# Reading a minibinder's interface with TssJ

The target was TssJ, a type VI secretion system lipoprotein from a Myxococcales bacterium: MSRIASFGRPLLLLLATLASACGSGPTQLRVTLESERGANDDSPIPVTILVIYEDSVFDELSRLSASEWFEQAEQRKRDNPEGASFDAITREILPGQRIKEQSIELAGRQADGLVFAGYTAPGRHRARFNPAKRILVVLGVDDLTVVDLAEEE

The starting design was a 66-residue minibinder: MKVYPVIGNSEDPGFIELEVANEAEARALLEFYEANLGEFEDEDEARVTIRMLRVLLEYLRRRRRQ

Predicted starting complex, target first:
């Protein structure tokens, strides 16, 4: 004797729930990026800004040094189809360069942030940030610093 | 104007949340941290805070001059 299943109502509810899942986090990241004169022995510095949407992925990436990140970056991007786990933006920054505030589009999901800077000297060269805030990234002589900036009123 | 320092370069990727209302407050905090560095329970965290305040103060100074 088989049970009667009410499938009509679940299908309609499923469509409605998909529409309500969007827009719970930041939709843009505003970044000002600056490098001090003499940074990294006057060598270019690769910088990756990561916006990470999954806690387990954040926990894993937050343990890497910058050199480990740059060694693994291409494989991790291949394992992250369509940016489901993170967005990654990489730039080469020259010592003394200043880049006016830029806006980076985000997925609108709750997220955590990491910045990696590819200094040649040993060190973690990693900083955490809140993607819901405006940030200033400063590449110093031998390491980076990230600060949150207040919203302009 | 509100500015919120964030932890950078620490072994543990937590946040140092320090709210300052203006340049004068940031400078007073920097002076306090520099003067009392040896008194903090977490000296590494205090050093990160000092670097963040210095970066913030330089940024605010350049904006004022523009």
């Amino acid at each position: 004797m088989s049970r009667i299943a009410s499938f009509g109502r679940p299908l309609l509810l499923l469509l409605a729930t998909l529409a309500s899942a969007c827009g719970s986090g930041p939709t843009q990241l505003r970044v000002t990026l600056e490098s001090e004169r003499g940074a990294n022995d006057d060598s270019p510095i690769p910088v990756t800004i990561l916006v990470i949407y999954e806690d387990s992925v954040f926990d894993e990436l937050s343990r890497l040094s910058a050199s480990e990140w740059f060694e693994q970056a291409e494989q991790r991007k291949r394992d992250n189809p369509e940016g489901a786990s993170f967005d990654a933006i990489t730039r080469e920054i020259l010592p003394g360069q200043r880049i006016k505030e830029q806006s980076i589009e985000l997925a609108g999901r709750q997220a955590d942030g990491l910045v990696f800077a590819g200094y040649t000297a040993p060190g973690r060269h990693r900083a955490r940030f809140n993607p819901a805030k405006r940030i200033l990234v400063v590449l110093g002589v031998d390491d980076l610093t990230v600060v949150d900036l207040a919203e302009e009123e | 104007m509100k500015v919120y320092p964030v932890i950078g370069n620490s072994e543990d990727p937590g946040f140092i949340e320090l709210e300052v209302a203006n340049e004068a407050e940031a400078r007073a905090l920097l002076e306090f941290y520099e003067a009392n560095l040896g008194e903090f329970e977490d000296e590494d965290e205090a050093r990160v805070t000092i670097r963040m305040l210095r970066v913030l103060l330089e940024y605010l100074r350049r904006r004022r001059r523009q």

Let's begin with the site. The binder's second helix laid M52, V55 and Y59 across a largely hydrophobic target patch formed by L136, V138, T145, V147 and L149. From the same helix, R51 hydrogen-bonded to the target's T145, while R62 and R63 made salt bridges with the target's E34 and E152. On the binder's first strand, V6 rested against the target's D148, and on its second, F15 met the target's R128, F129 and N130.

Nothing here was measured in a lab: the structures were predicted, and every effect was judged by computation. Each mutant was compared with the working design, meaning the best one so far. Edits always name binder residues, and any residue numbered above 66 belongs to the target.

## The first strand and the second helix

As a result of V6→I, predicted affinity roughly held. The valine on the first strand had touched the target's D148, whereas the isoleucine met R128 in a shifted pose. One contact was traded for another, and the working design stayed as it was.

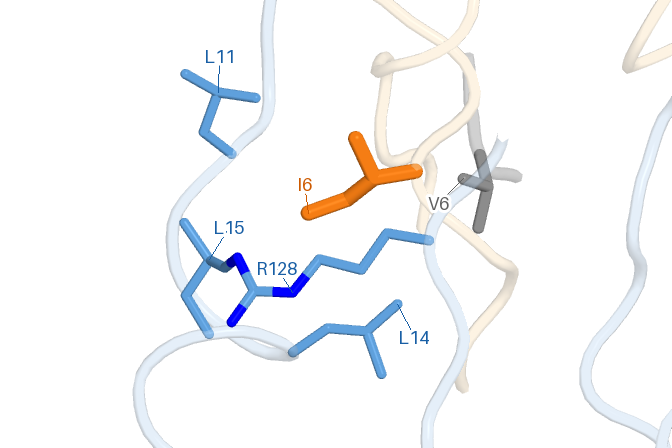
V6→I near the target's L11, L14, L15 and R128, with the old binder overlaid on the new pose, the old side chain gray, the new one orange and target residues blue. Each close-up shows one of several predicted models, with close polar atoms joined by dashes; a bond that most other predictions lack is treated as absent in the text.

I'd call V6→E/L56→F/R62→E a predicted loser for binding the target. The model could no longer place the binder with confidence. V6 had rested on the target's D148, L56 had grazed L149, and R62 had paired with the target's E34. Both new glutamates could have faced acidic neighbors, though I couldn't separate their effects from that of the bulkier phenylalanine.

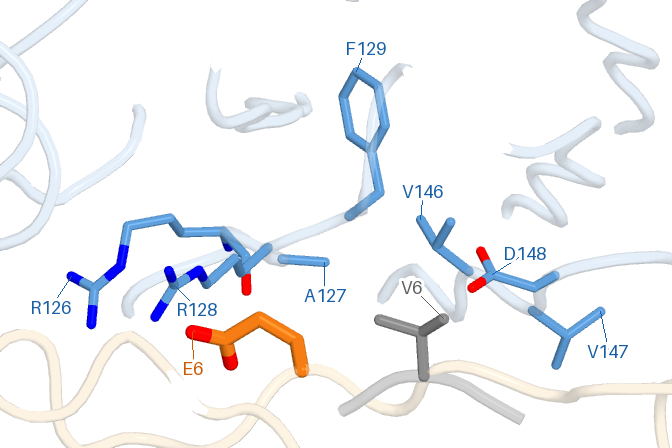
V6→E overlaid on the earlier pose, among the target's R126 to F129 and V146 to D148.

The predicted binding outcome for R51→Q, set against the working design, was a wash. The helix lost its hydrogen bond to the target's T145, but the glutamine still leaned on that residue, and the binder's L56 and R63 picked up packing against V147 and E152. The arginine seemed dispensable, although the edit was not carried forward.

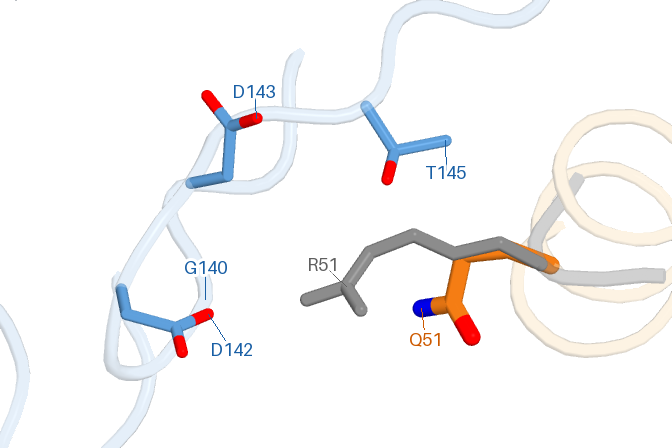
R51→Q beside the target's G140, D142, D143 and T145.

With S10→E/F15→V/R62→E, modelled binding weakened, and no reliable pose emerged. S10, in a loop, had only brushed the target's R124 and R126. Valine offered much less surface than the F15 ring, and reversing the charge at 62 again removed the partner of the target's E34. Either was a plausible cause, but neither was tested alone.

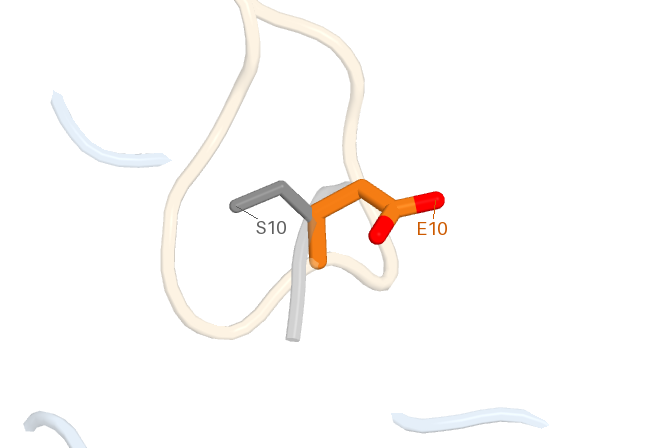
S10→E, with no target residue near enough to be drawn.

Introduced into this binder, R51→L was a predicted setback for binding. Leucine could not hydrogen-bond to the target's T145 as arginine had, and the docking became uncertain. Since glutamine had been tolerated without that bond, I suspected the trouble was a nonpolar side chain near the target's D142 and D143.

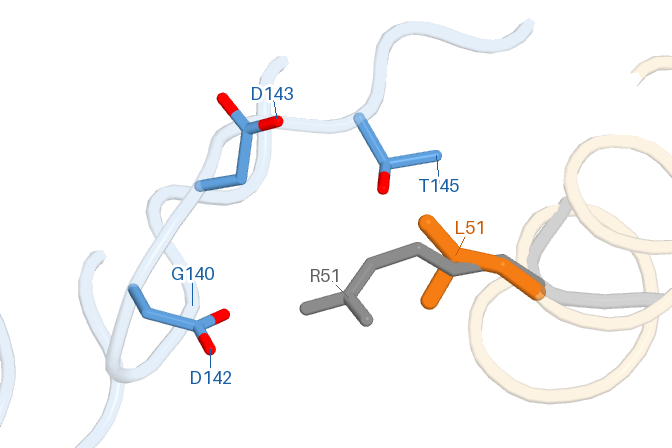
R51→L overlaid on the earlier pose, near the target's G140, D142, D143 and T145.

R51→Y on the target meant a probable impairment in the model, again without a trustworthy pose. Tyrosine had a hydroxyl to offer T145, but carried it on a large, rigid ring. Taken together, the substitutions suggested that this helix position preferred a flexible, polar side chain.

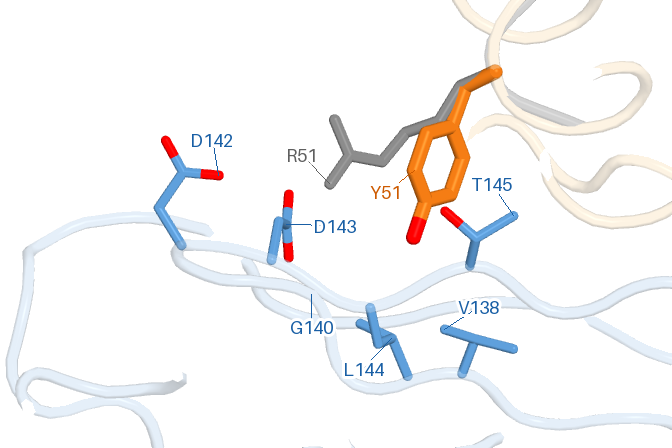
R51→Y overlaid on the earlier pose, near the target's V138, G140 and D142 to T145.

## The strand edge and the loop beyond it

As a result of P5→K, predicted affinity increased. Proline, on the first strand, had hardly reached the target's D148. Lysine packed against it and formed a backbone-to-backbone hydrogen bond, and as the pose shifted, the binder's I7 made a similar bond with V146. The binder's N9 and F15 also gained contacts with the target's R126 and S62, while M52 left V147.

Why might that have helped? Proline lacks a backbone NH and fits poorly into regular strand pairing, so removing it probably let the binder's strand pair with the target's. That apparently outweighed placing a positive charge near R128. This mutant became the working design.

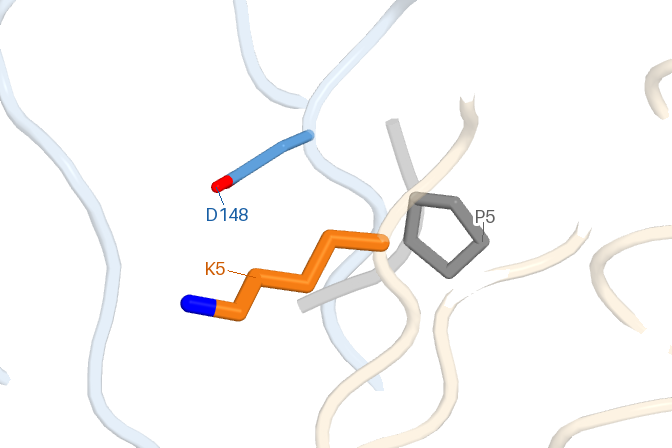
P5→K beside the target's D148.

I'd call D12→Y a loser for binding, as computed. The loop aspartate had formed a salt bridge with the target's R124, which the uncharged tyrosine only skimmed. The pose moved, and the binder lost the backbone bonds from I7 to V146 and from E11 to R124. The charge pair may have helped hold the neighboring strand in place.

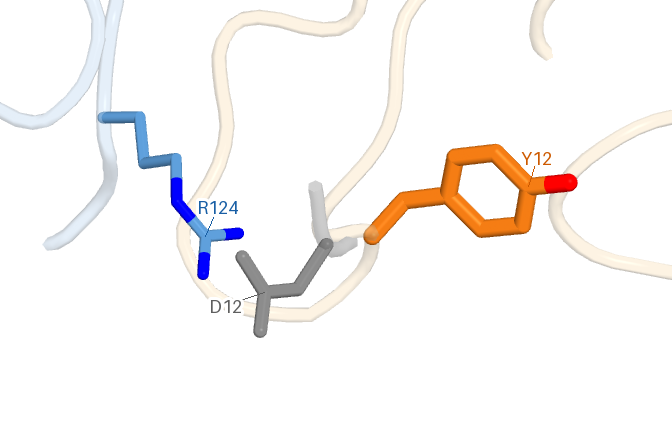
D12→Y near the target's R124, with the old binder overlaid on the new pose.

For Y4→L, the modelled binding outcome was a loss. The first-strand tyrosine had made only light contact with the target's D148 and A150, and leucine kept just a touch on D148. That small local change explained little. The pose shifted, however, and the binder lost N9's packing on R126, M52's packing on T145 and E17's salt bridge with R128.

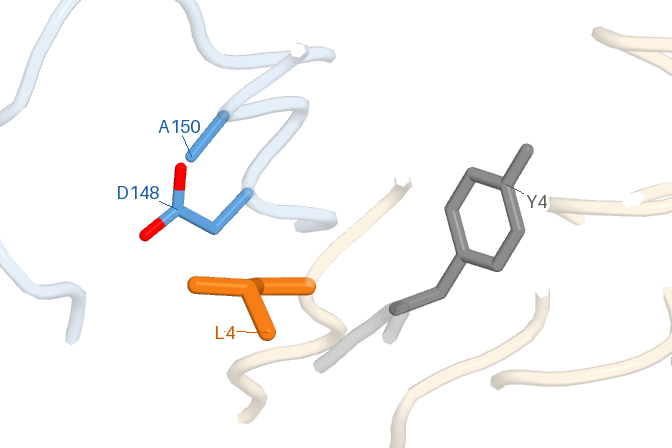
Y4→L near the target's D148 and A150.

With V6→I/E11→L/E17→Y, predicted binding held about steady. Position 6 remained in light contact with the target. The loop's E11 had made a backbone bond to R124, and the second strand's E17 a salt bridge with R128, yet neither replacement kept a lasting contact. The binder's N9 and F15 also lost some packing as the pose moved. The contacts didn't explain why this cost so little, and the edits were not kept.

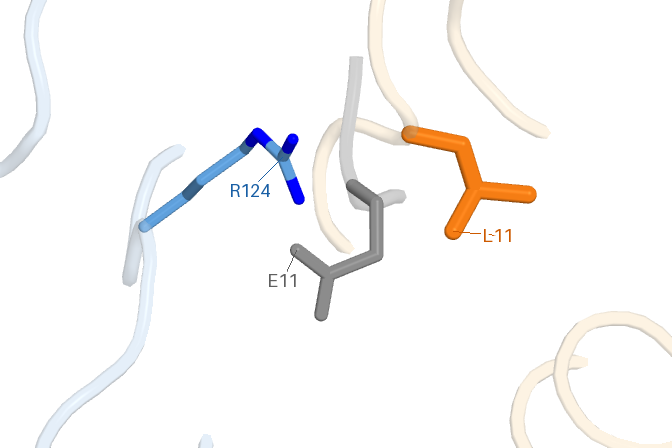
E11→L near the target's R124.

Introduced into the first strand, G8→V was an expected setback for binding. Glycine had lain lightly against the target's R126 and L144, while valine found no stable contact. The binder moved, gaining contacts through Y4, R51 and V55 but losing the backbone bonds from I7 to V146 and from E11 to R124. I inferred that the paired arrangement had little room for a branched side chain here.

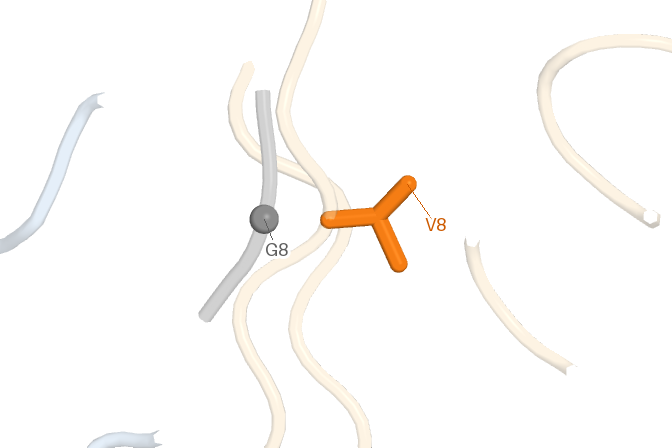
G8→V, with the old binder overlaid on the new pose and no target residue within drawing range.

N9→R brought a probable impairment of binding in the prediction. The first-strand asparagine had packed against the target's R124 and R126 and hydrogen-bonded to D143. Arginine merely grazed R126, and the binder's K5 and I7 both lost their backbone pairing as the pose changed. A long, positive side chain was probably a poor guest beside the target's arginines.

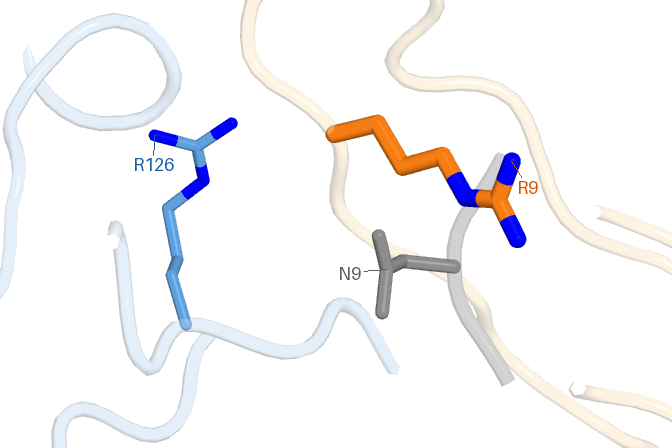
N9→R near the target's R126, with the old binder overlaid on the new pose.

As a result of I7→F, computed affinity increased. Isoleucine had packed against the target's A127 and V146. Phenylalanine kept both the packing and the backbone bond with V146 and reached R128 and F129, so the ring plausibly covered more of the surface between the target's strands. The binder's Y59 and R63 gained packing on E152, although E17 gave up its salt bridge with R128. This became the working design.

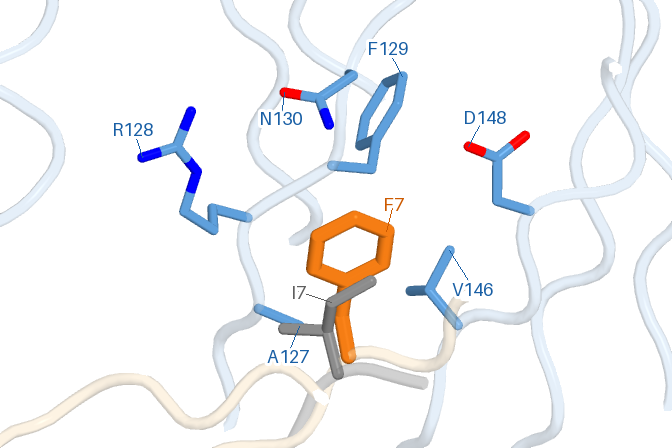
I7→F among the target's A127 to N130, V146 and D148.

## Across the strand, loop and helix

I'd call F7→Q/P13→D/V55→I a predicted winner for binding the target. Glutamine gave up the ring's packing on F129 and V146 but kept the backbone pairing, and it hydrogen-bonded to both D148 and the backbone of R128, linking neighboring target strands. In the loop, proline had made no lasting contact, whereas aspartate formed a salt bridge with R124 and a backbone bond to R126.

On the helix, isoleucine covered the target's V138 and T145 just as valine had. The binder's Y4 also settled onto V147, L149 and A150, while Y59 left E152. The new polar contacts offered an attractive explanation, but no single edit could take the credit. All three went into the working design.

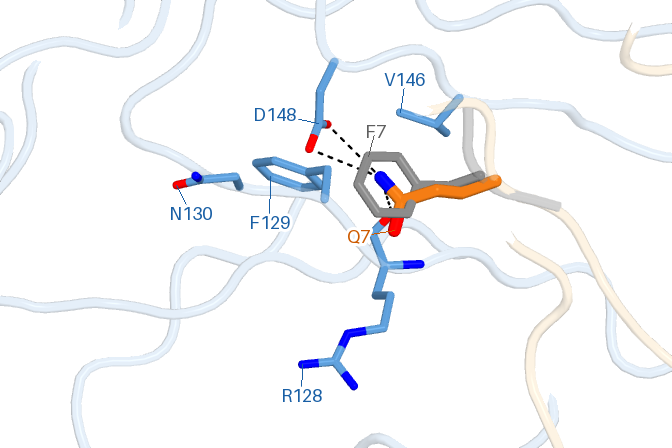
F7→Q among the target's R128, F129, N130, V146 and D148.

The predicted binding outcome for E58→H was a large loss, with no dependable pose. This helix glutamate had only brushed the target's R98, so its direct contact hardly accounted for the result. Its negative charge may have eased the closeness of R98 to the binder's R62, a job that a mostly neutral histidine would do poorly.

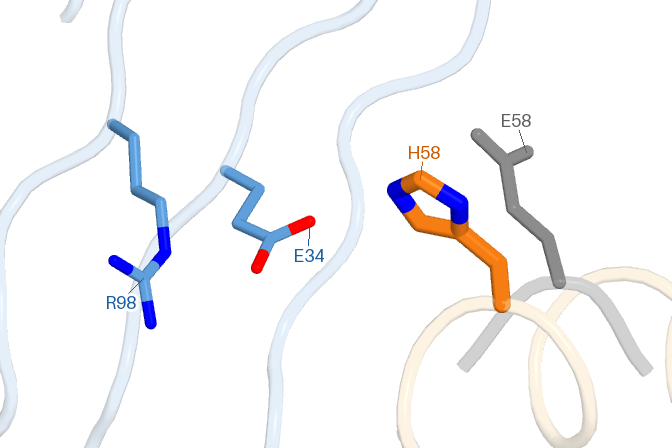
E58→H near the target's E34 and R98.

With Y4→L, now tried in the updated working design, modelled binding weakened sharply. By this point the tyrosine lay across the target's V147, L149 and A150, and leucine retained only A150. The pose shifted and the binder's K5 lost its backbone bond with D148, for which new contacts from D13, R51 and I55 did not compensate. Leucine had now fared worse in both settings, suggesting that the broad ring helped seat this end of the strand.

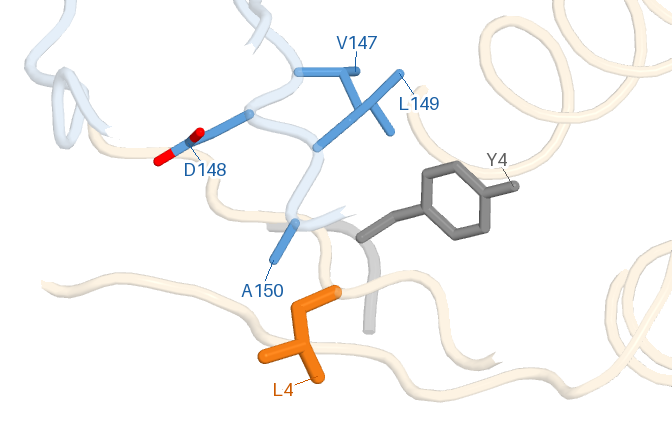
Y4→L beside the target's V147 to A150.

Introduced into the second helix, I55→L was a major predicted setback for binding. Leucine still packed on the target's V138 and T145, and even added the target's E36, but the binder's Q7 lost its hydrogen bond to D148. These changes seemed small for so large an effect. Valine and isoleucine both branch next to the backbone, and that shape may have fitted the patch better.

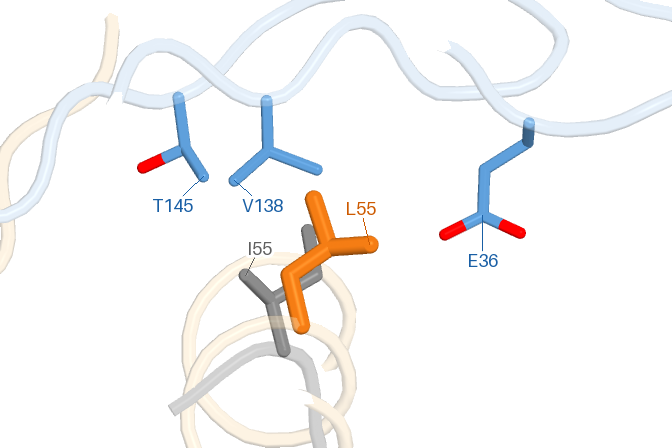
I55→L among the target's E36, V138 and T145.

V3→K/E11→S/V48→F on the target meant a probable, and severe, impairment in the model. Just before the first strand, V3 had skimmed the target's D148, L149 and A150, while lysine brushed only A150. Serine at 11 lightly touched R124, and helix position 48 made no steady contact with either side chain. The binder lost V6's packing on V147 and Q7's bond to the R128 backbone, but I couldn't assign that to any one edit.

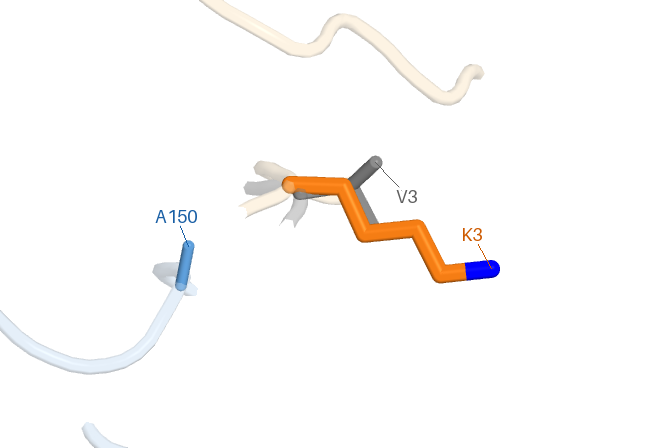
V3→K near the target's A150, with the old binder overlaid on the new pose.

## What the target asked for

The best design overall carried P5→K/I7→Q/P13→D/V55→I. It had a confidently modelled interface and was predicted to bind far better than the start.

Its sequence was: MKVYKVQGNSEDDGFIELEVANEAEARALLEFYEANLGEFEDEDEARVTIRMLRILLEYLRRRRRQ

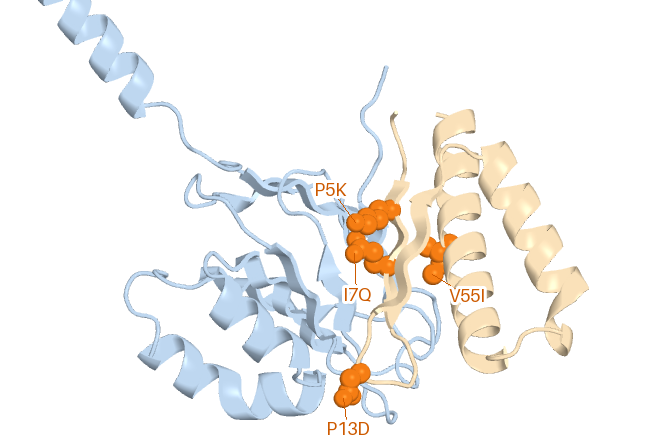
The final complex, with the target pale blue, the binder pale orange and the side chains that differ from the start shown as orange spheres.

So what did the predictions favor? First came a binder strand paired with the target's V146 and D148 through the backbones of positions 7 and 5, with no proline at 5. Around that pairing they favored tyrosine at 4, glycine at 8 and a small polar asparagine at 9. Phenylalanine outdid isoleucine at 7, and a hydrogen-bonding glutamine served there in the best combination.

Near the target's R124 and R126, the predictions favored an acidic loop, with aspartate kept at 12 and, as part of that combination, added at 13. The binder's F15 supplied a broad ring against the target's S62, L114 and R126 to R128. On the helix, isoleucine or valine at 55 suited V138 and T145, flanked by M52 and Y59, with a flexible polar residue at 51, glutamate at 58, and R62 facing the target's E34.

They disfavored leucine at 4 or 55, leucine or tyrosine at 51, valine at 8, arginine at 9, tyrosine at 12 and histidine at 58. Glutamate at 62 was also suspect, though it appeared only alongside other edits. Above all, they argued against disturbing the strand pairing, even from positions that scarcely touched the target.